# Side-chain changes in a minibinder against the Rho-binding antiterminator

The target was the Rho-binding antiterminator from Pseudoalteromonas.

Target sequence: MRCEHTDYLELACIKGFVLEVMTRENKSISGQAKDIVYNDQRQQCLVLNHNEQQTFILLDDISKLTALTPNSYFTTLILSD

Starting minibinder, 92 residues: GKYKFSKKQEKKLRANLRRAAYDVIKDEEPGLSEKEIKRKAKPLADVAEPMMKILLERGELPLNPKDLASPKFGRTNMARRYVREFYKLINQ

All structures and effects on binding were computed rather than measured, reflecting how a structure prediction model judged each interface.

## Along the target helix, from Lys15 to Asp7

The first step made D67L in the starting design, the initial parent. Binder Asp67, in a loop, lay against target Ile14 and Lys15 and formed a salt bridge with the lysine. The change was predicted to destabilize the complex greatly, and the parent was kept. The variant could not be placed reliably on the target. Leucine is close to aspartate in size but uncharged, so the missing ion pair was the likely cause.

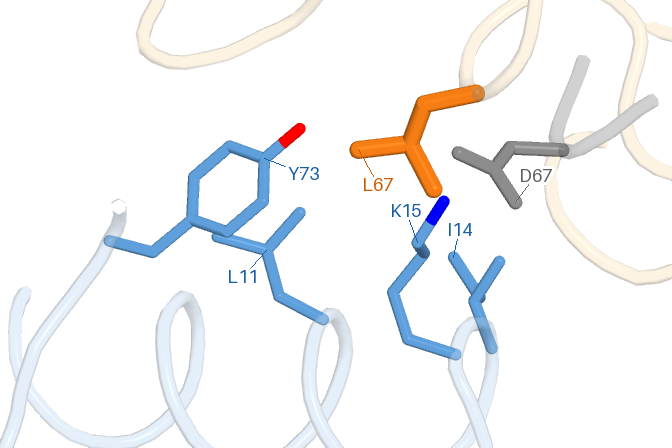
D67L near target Leu11, Ile14, Lys15 and Tyr73, with the old side chain gray, the new one orange and target residues blue, as in all close-ups. In every panel, a dashed line is a polar contact in that particular model; the text goes by what most predictions agree on, which may be fewer bonds.

Step 2, M78Y, altered a residue of binder helix 4 that rested on target Asp7 and Glu10 and hydrogen-bonded to Glu10 through its backbone. Predicted affinity decreased, and the change was dropped. No dependable binding geometry emerged; perhaps a rigid ring could not follow the surface as the flexible methionine had.

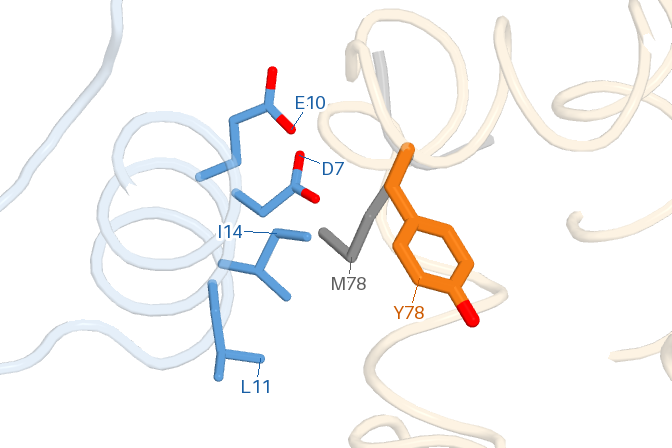
M78Y beside target Asp7, Glu10, Leu11 and Ile14.

Step 3 combined L63I+N64I+D67V in one binder loop. Leu63 had touched target Leu11 and Ile14, Asn64 had no consistent partner, and Asp67 held the bridge to target Lys15. The result was a large predicted loss, and none of the changes was kept. The binder's placement became uncertain. Removing the acid might have been enough, as in step 1, but the three effects could not be separated.

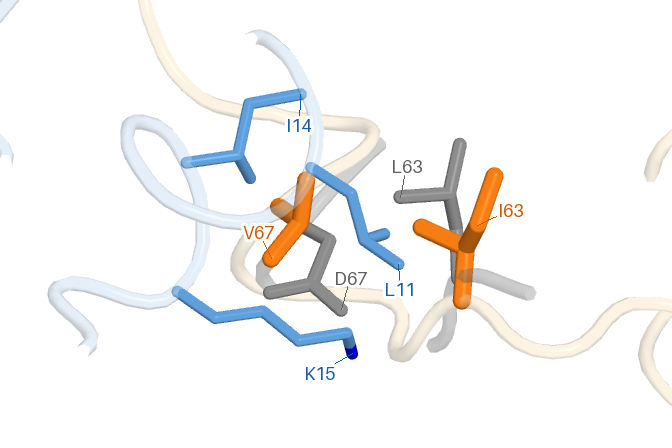
D67V and L63I, overlaid on the parent's pose, with target Leu11, Ile14 and Lys15.

In step 4, D67W put a large aromatic where the binder's aspartate met target Ile14 and Lys15. Predicted affinity fell sharply, so Asp67 stayed. The model found no convincing arrangement, suggesting that extra hydrophobic surface was no substitute for a charge opposite the lysine.

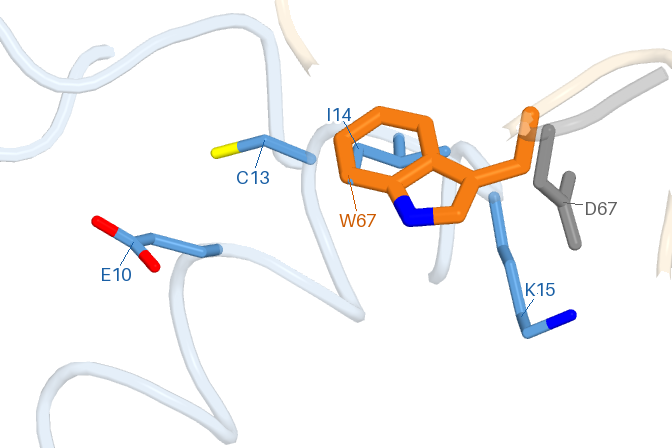
D67W, overlaid on the parent's pose, with target Glu10, Cys13, Ile14 and Lys15.

## The patch around target Leu11

Step 5 was P62K. Binder Pro62, in the same loop, sat against target Leu11 and Tyr73, and its backbone hydrogen-bonded to target Lys15 and Tyr73. Predicted affinity was essentially unchanged, and proline was retained. The lysine kept both packing contacts and the bond to Tyr73 but lost the one to Lys15, while binder Asn77 gained a hydrogen bond to target Glu10. Lysine's aliphatic stem probably stood in for the proline ring.

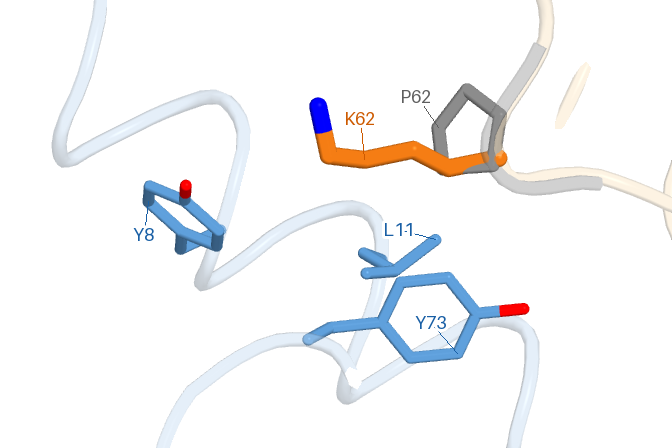
P62K beside target Tyr8, Leu11 and Tyr73.

Next door, step 6 made L63F, replacing the binder leucine that lay on target Leu11 and Ile14. This was predicted to stabilize the complex, and the variant became the parent. Phe63 touched the same two residues, and its broader face plausibly covered them more fully. Elsewhere, binder Asp67 stopped packing against target Lys15, and binder Lys72 came near the like charge of target Lys34, apparently without cancelling the benefit.

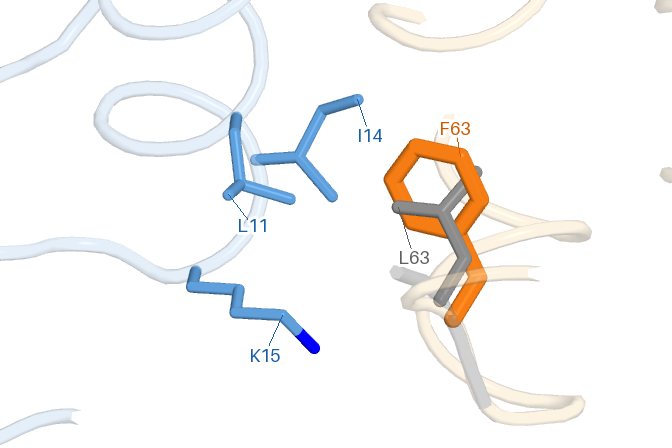
L63F with target Leu11, Ile14 and Lys15.

## Between target Glu10 and the neighboring strand

Step 7 introduced N77R in binder helix 4, where the asparagine had engaged target Glu10 through a backbone hydrogen bond. There was neither a predicted gain nor a loss, and the parent stood. Arginine preserved that bond and also leaned on target Cys3, Thr6 and Glu10. The backbone bond may have been what mattered, since the added contacts brought no evident return.

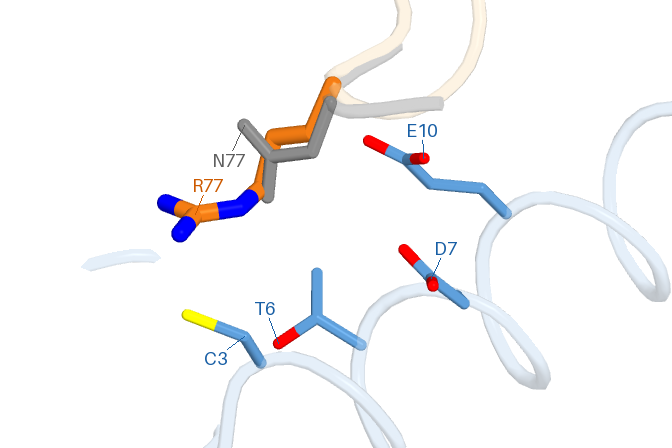
N77R with target Cys3, Thr6, Asp7 and Glu10.

Step 8, T76Y, changed a binder loop residue whose only partner had been target Glu10. A large predicted gain followed, and Tyr76 joined Phe63 in the parent. The tyrosine lay across target Glu10, Cys13 and Ile14 and hydrogen-bonded to Asp35 and the backbone of Ile36. It seemed to suit this spot because its ring could cover the target helix while its hydroxyl reached the strand. Binder Asp67 also regained its packing against target Lys15, and binder Lys72 no longer sat close to the charge of target Lys34.

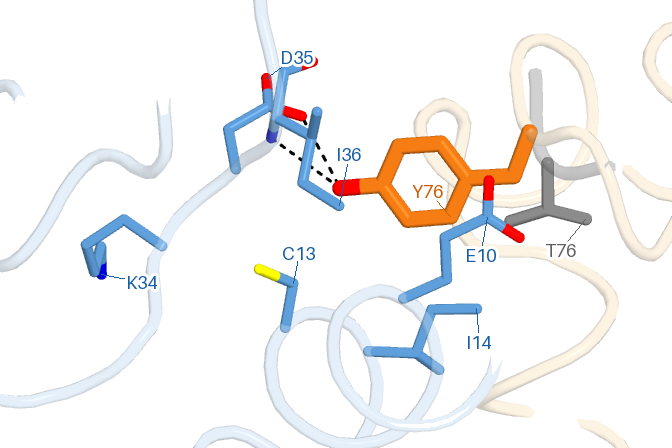
T76Y among target Glu10, Cys13, Ile14, Lys34, Asp35 and Ile36.

## The polar contacts flanking target Ile14

Step 9 made D67E, lengthening the binder acid that contacted target Ile14 and Lys15. The predicted effect was neutral, and the change was not adopted at this step. Glutamate kept the salt bridge and the Ile14 contact, though not the packing against Lys15. Binder Asn77 gained a hydrogen bond to target Asp7, while binder Phe63 lost touch with target Leu11. Set beside leucine and tryptophan, this suggested that charge mattered more here than exact length.

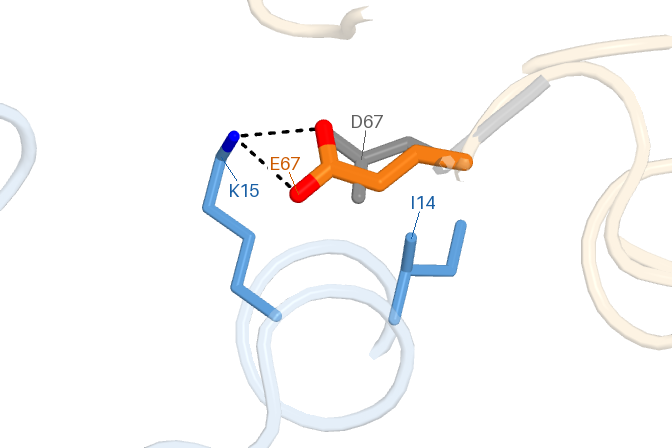
D67E beside target Ile14 and Lys15.

Step 10 was K72F, in binder helix 3, where the lysine had hydrogen-bonded to the backbone of target Cys13 and Lys34. It was predicted to destabilize the complex severely and was discarded. No trustworthy pose remained to inspect. A phenyl ring cannot donate hydrogen bonds to backbone carbonyls, so the change probably removed a tie to both the target's helix and its strand.

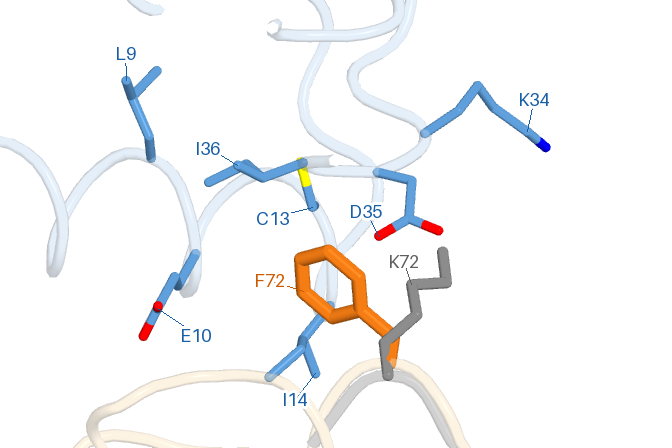
K72F, overlaid on the parent's pose, with target residues including Cys13, Lys34 and Asp35.

Step 11 brought together D67E+S70N+R81K. In the binder, Asp67 had paired with target Lys15, Ser70 had made no persistent contact, and Arg81 in helix 4 had formed a salt bridge with target Asp7. Predicted affinity increased, and all three changes passed into the parent. Glu67 packed against target Ile14 and Lys15 and kept its bridge, Asn70 just grazed Ile14, and Lys81 maintained the pairing with Asp7. Such similar contacts did not explain the gain. D67E alone had been neutral, so the benefit presumably involved one of the other changes or the combination.

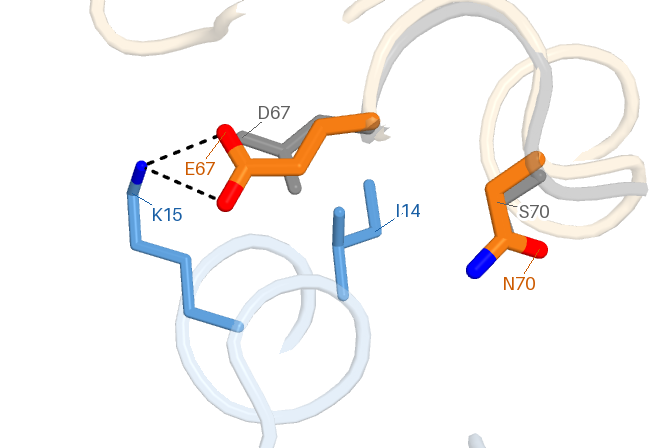
D67E and S70N with target Ile14 and Lys15.

## Across the site, from target Leu11 to Asp35

In step 12, F63P replaced the binder ring that covered target Leu11 and Ile14. The predicted loss was large, and Phe63 remained. The model could not settle on a bound arrangement. Proline offers much less hydrophobic reach and restricts the backbone, and either property could have upset this loop.

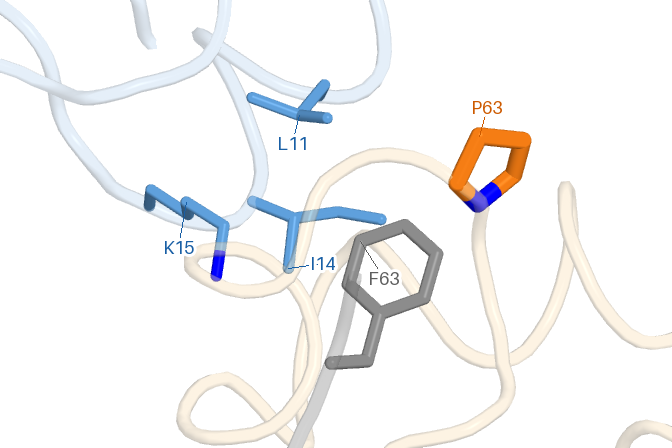
F63P, overlaid on the parent's pose, with target Leu11, Ile14 and Lys15.

Step 13 made K72H+F73W+R75M in binder helix 3. Lys72 had bonded to the backbone of target Cys13 and Lys34 and rested against Asp35; binder Phe73 only brushed target Ile14, and Arg75 formed a salt bridge with target Asp35. Predicted affinity decreased steeply, and the set was rejected. The pose was too uncertain to read. Losing two basic side chains beside an aspartate was a plausible cause, though the bulkier tryptophan could also have contributed.

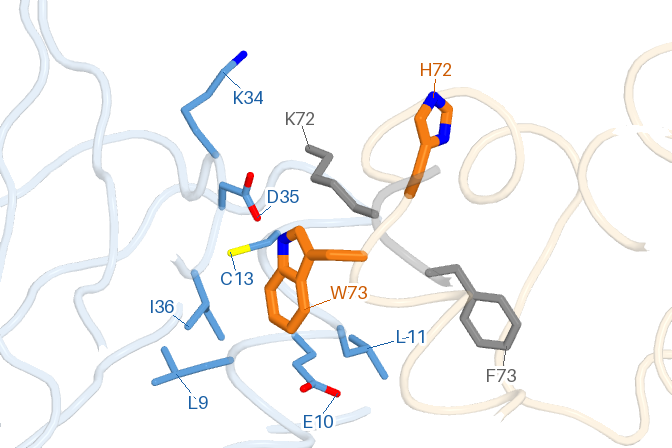
K72H and F73W, overlaid on the parent's pose, with target residues including Glu10, Cys13, Lys34 and Asp35.

Step 14, F63E, put an acid in place of the binder phenylalanine on target Leu11 and Ile14. This was predicted to be strongly destabilizing, leaving the parent as it was. The binder shifted, Glu63 found no lasting partner, and binder Met78 came away from target Asp7. A carboxylate is costly to bury against aliphatic side chains, and together with the leucine and proline results this pointed to a need for hydrophobic bulk.

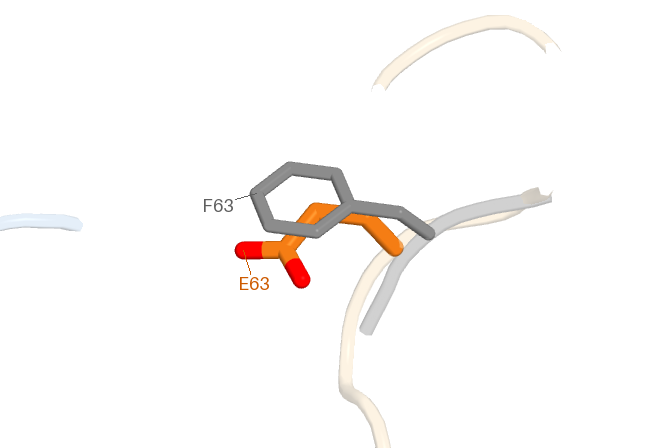
F63E, with the parent binder overlaid on the new pose and no target residue near enough to draw.

## The surface around target Glu10

Step 15 made Y76T, restoring the binder's original threonine where tyrosine had spanned target Glu10, Cys13, Ile14, Asp35 and Ile36. It gave a large predicted loss and was not kept. Threonine reached only Glu10, and binder Lys72 lost its bond to the backbone of target Cys13. This mirrored step 8 and hinted that the tyrosine also helped position Lys72.

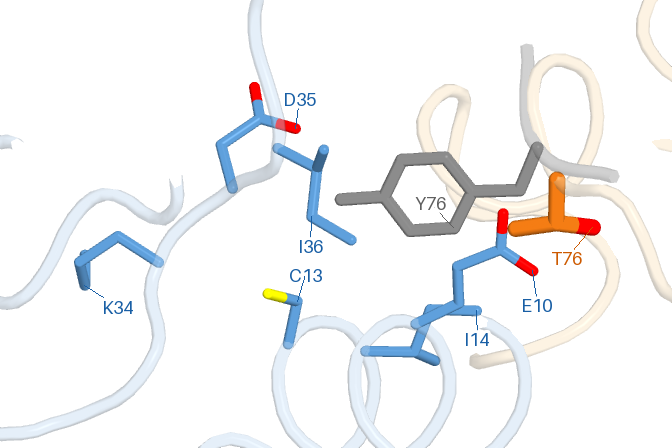
Y76T among target Glu10, Cys13, Ile14, Lys34, Asp35 and Ile36.

Step 16 was N77K. In this parent, binder Asn77 hydrogen-bonded to target Asp7 and, through its backbone, to Glu10. Predicted affinity held about level, and asparagine stayed. Lysine kept only the backbone bond and formed no salt bridge despite the nearby acids. As with arginine, the main chain appeared to matter more than the side chain.

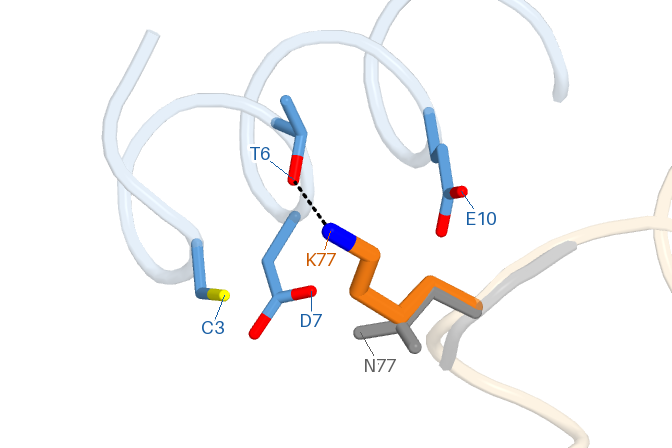
N77K with target Cys3, Thr6, Asp7 and Glu10.

Step 17, Y76S, exchanged the binder tyrosine linking the target's helix and strand for a smaller hydroxyl-bearing residue. The complex was predicted to be much less stable, and tyrosine was retained. Serine scarcely reached target Glu10, and binder Lys72 lost both its bond to target Cys13 and its packing against Asp35. Like threonine, serine suggested that a hydroxyl was of little use here without the ring and its reach.

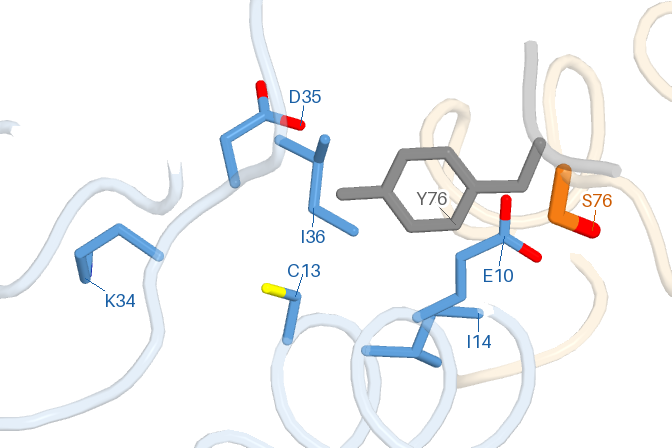
Y76S among target Glu10, Cys13, Ile14, Lys34, Asp35 and Ile36.

## The whole interface

The best design was the parent from step 11, carrying L63F+D67E+S70N+T76Y+R81K. It showed a large predicted gain over the start, and its interface was modelled with confidence.

Final sequence: GKYKFSKKQEKKLRANLRRAAYDVIKDEEPGLSEKEIKRKAKPLADVAEPMMKILLERGELPFNPKELANPKFGRYNMARKYVREFYKLINQ

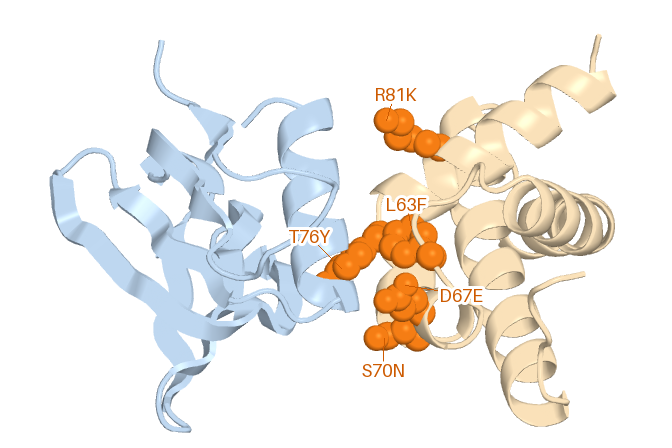
The final complex, with the target pale blue, the binder pale orange and side chains that differ from the start as orange spheres.

The predictions favored a binder that covered the hydrophobic face of the target helix and tied it to the adjacent strand. Two binder aromatics served this purpose: Phe63 over target Leu11 and Ile14, and Tyr76 across target Glu10, Cys13 and Ile14, with hydrogen bonds to Asp35 and Ile36. Around them, the predictions favored an acid of either length at binder position 67 opposite target Lys15, a lysine at 72 donating hydrogen bonds to the target backbone, and methionine over tyrosine at 78. Basic residues at binder positions 75 and 81 paired with target Asp35 and Asp7, although neither was tested alone.

Binder positions 62 and 77, which both bonded through their backbones, tolerated the basic side chains tried without predicted benefit. The changes to avoid, by these predictions, were a hydrophobic residue at 67, an acid or proline at 63, an aromatic in place of Lys72, and a short side chain at 76.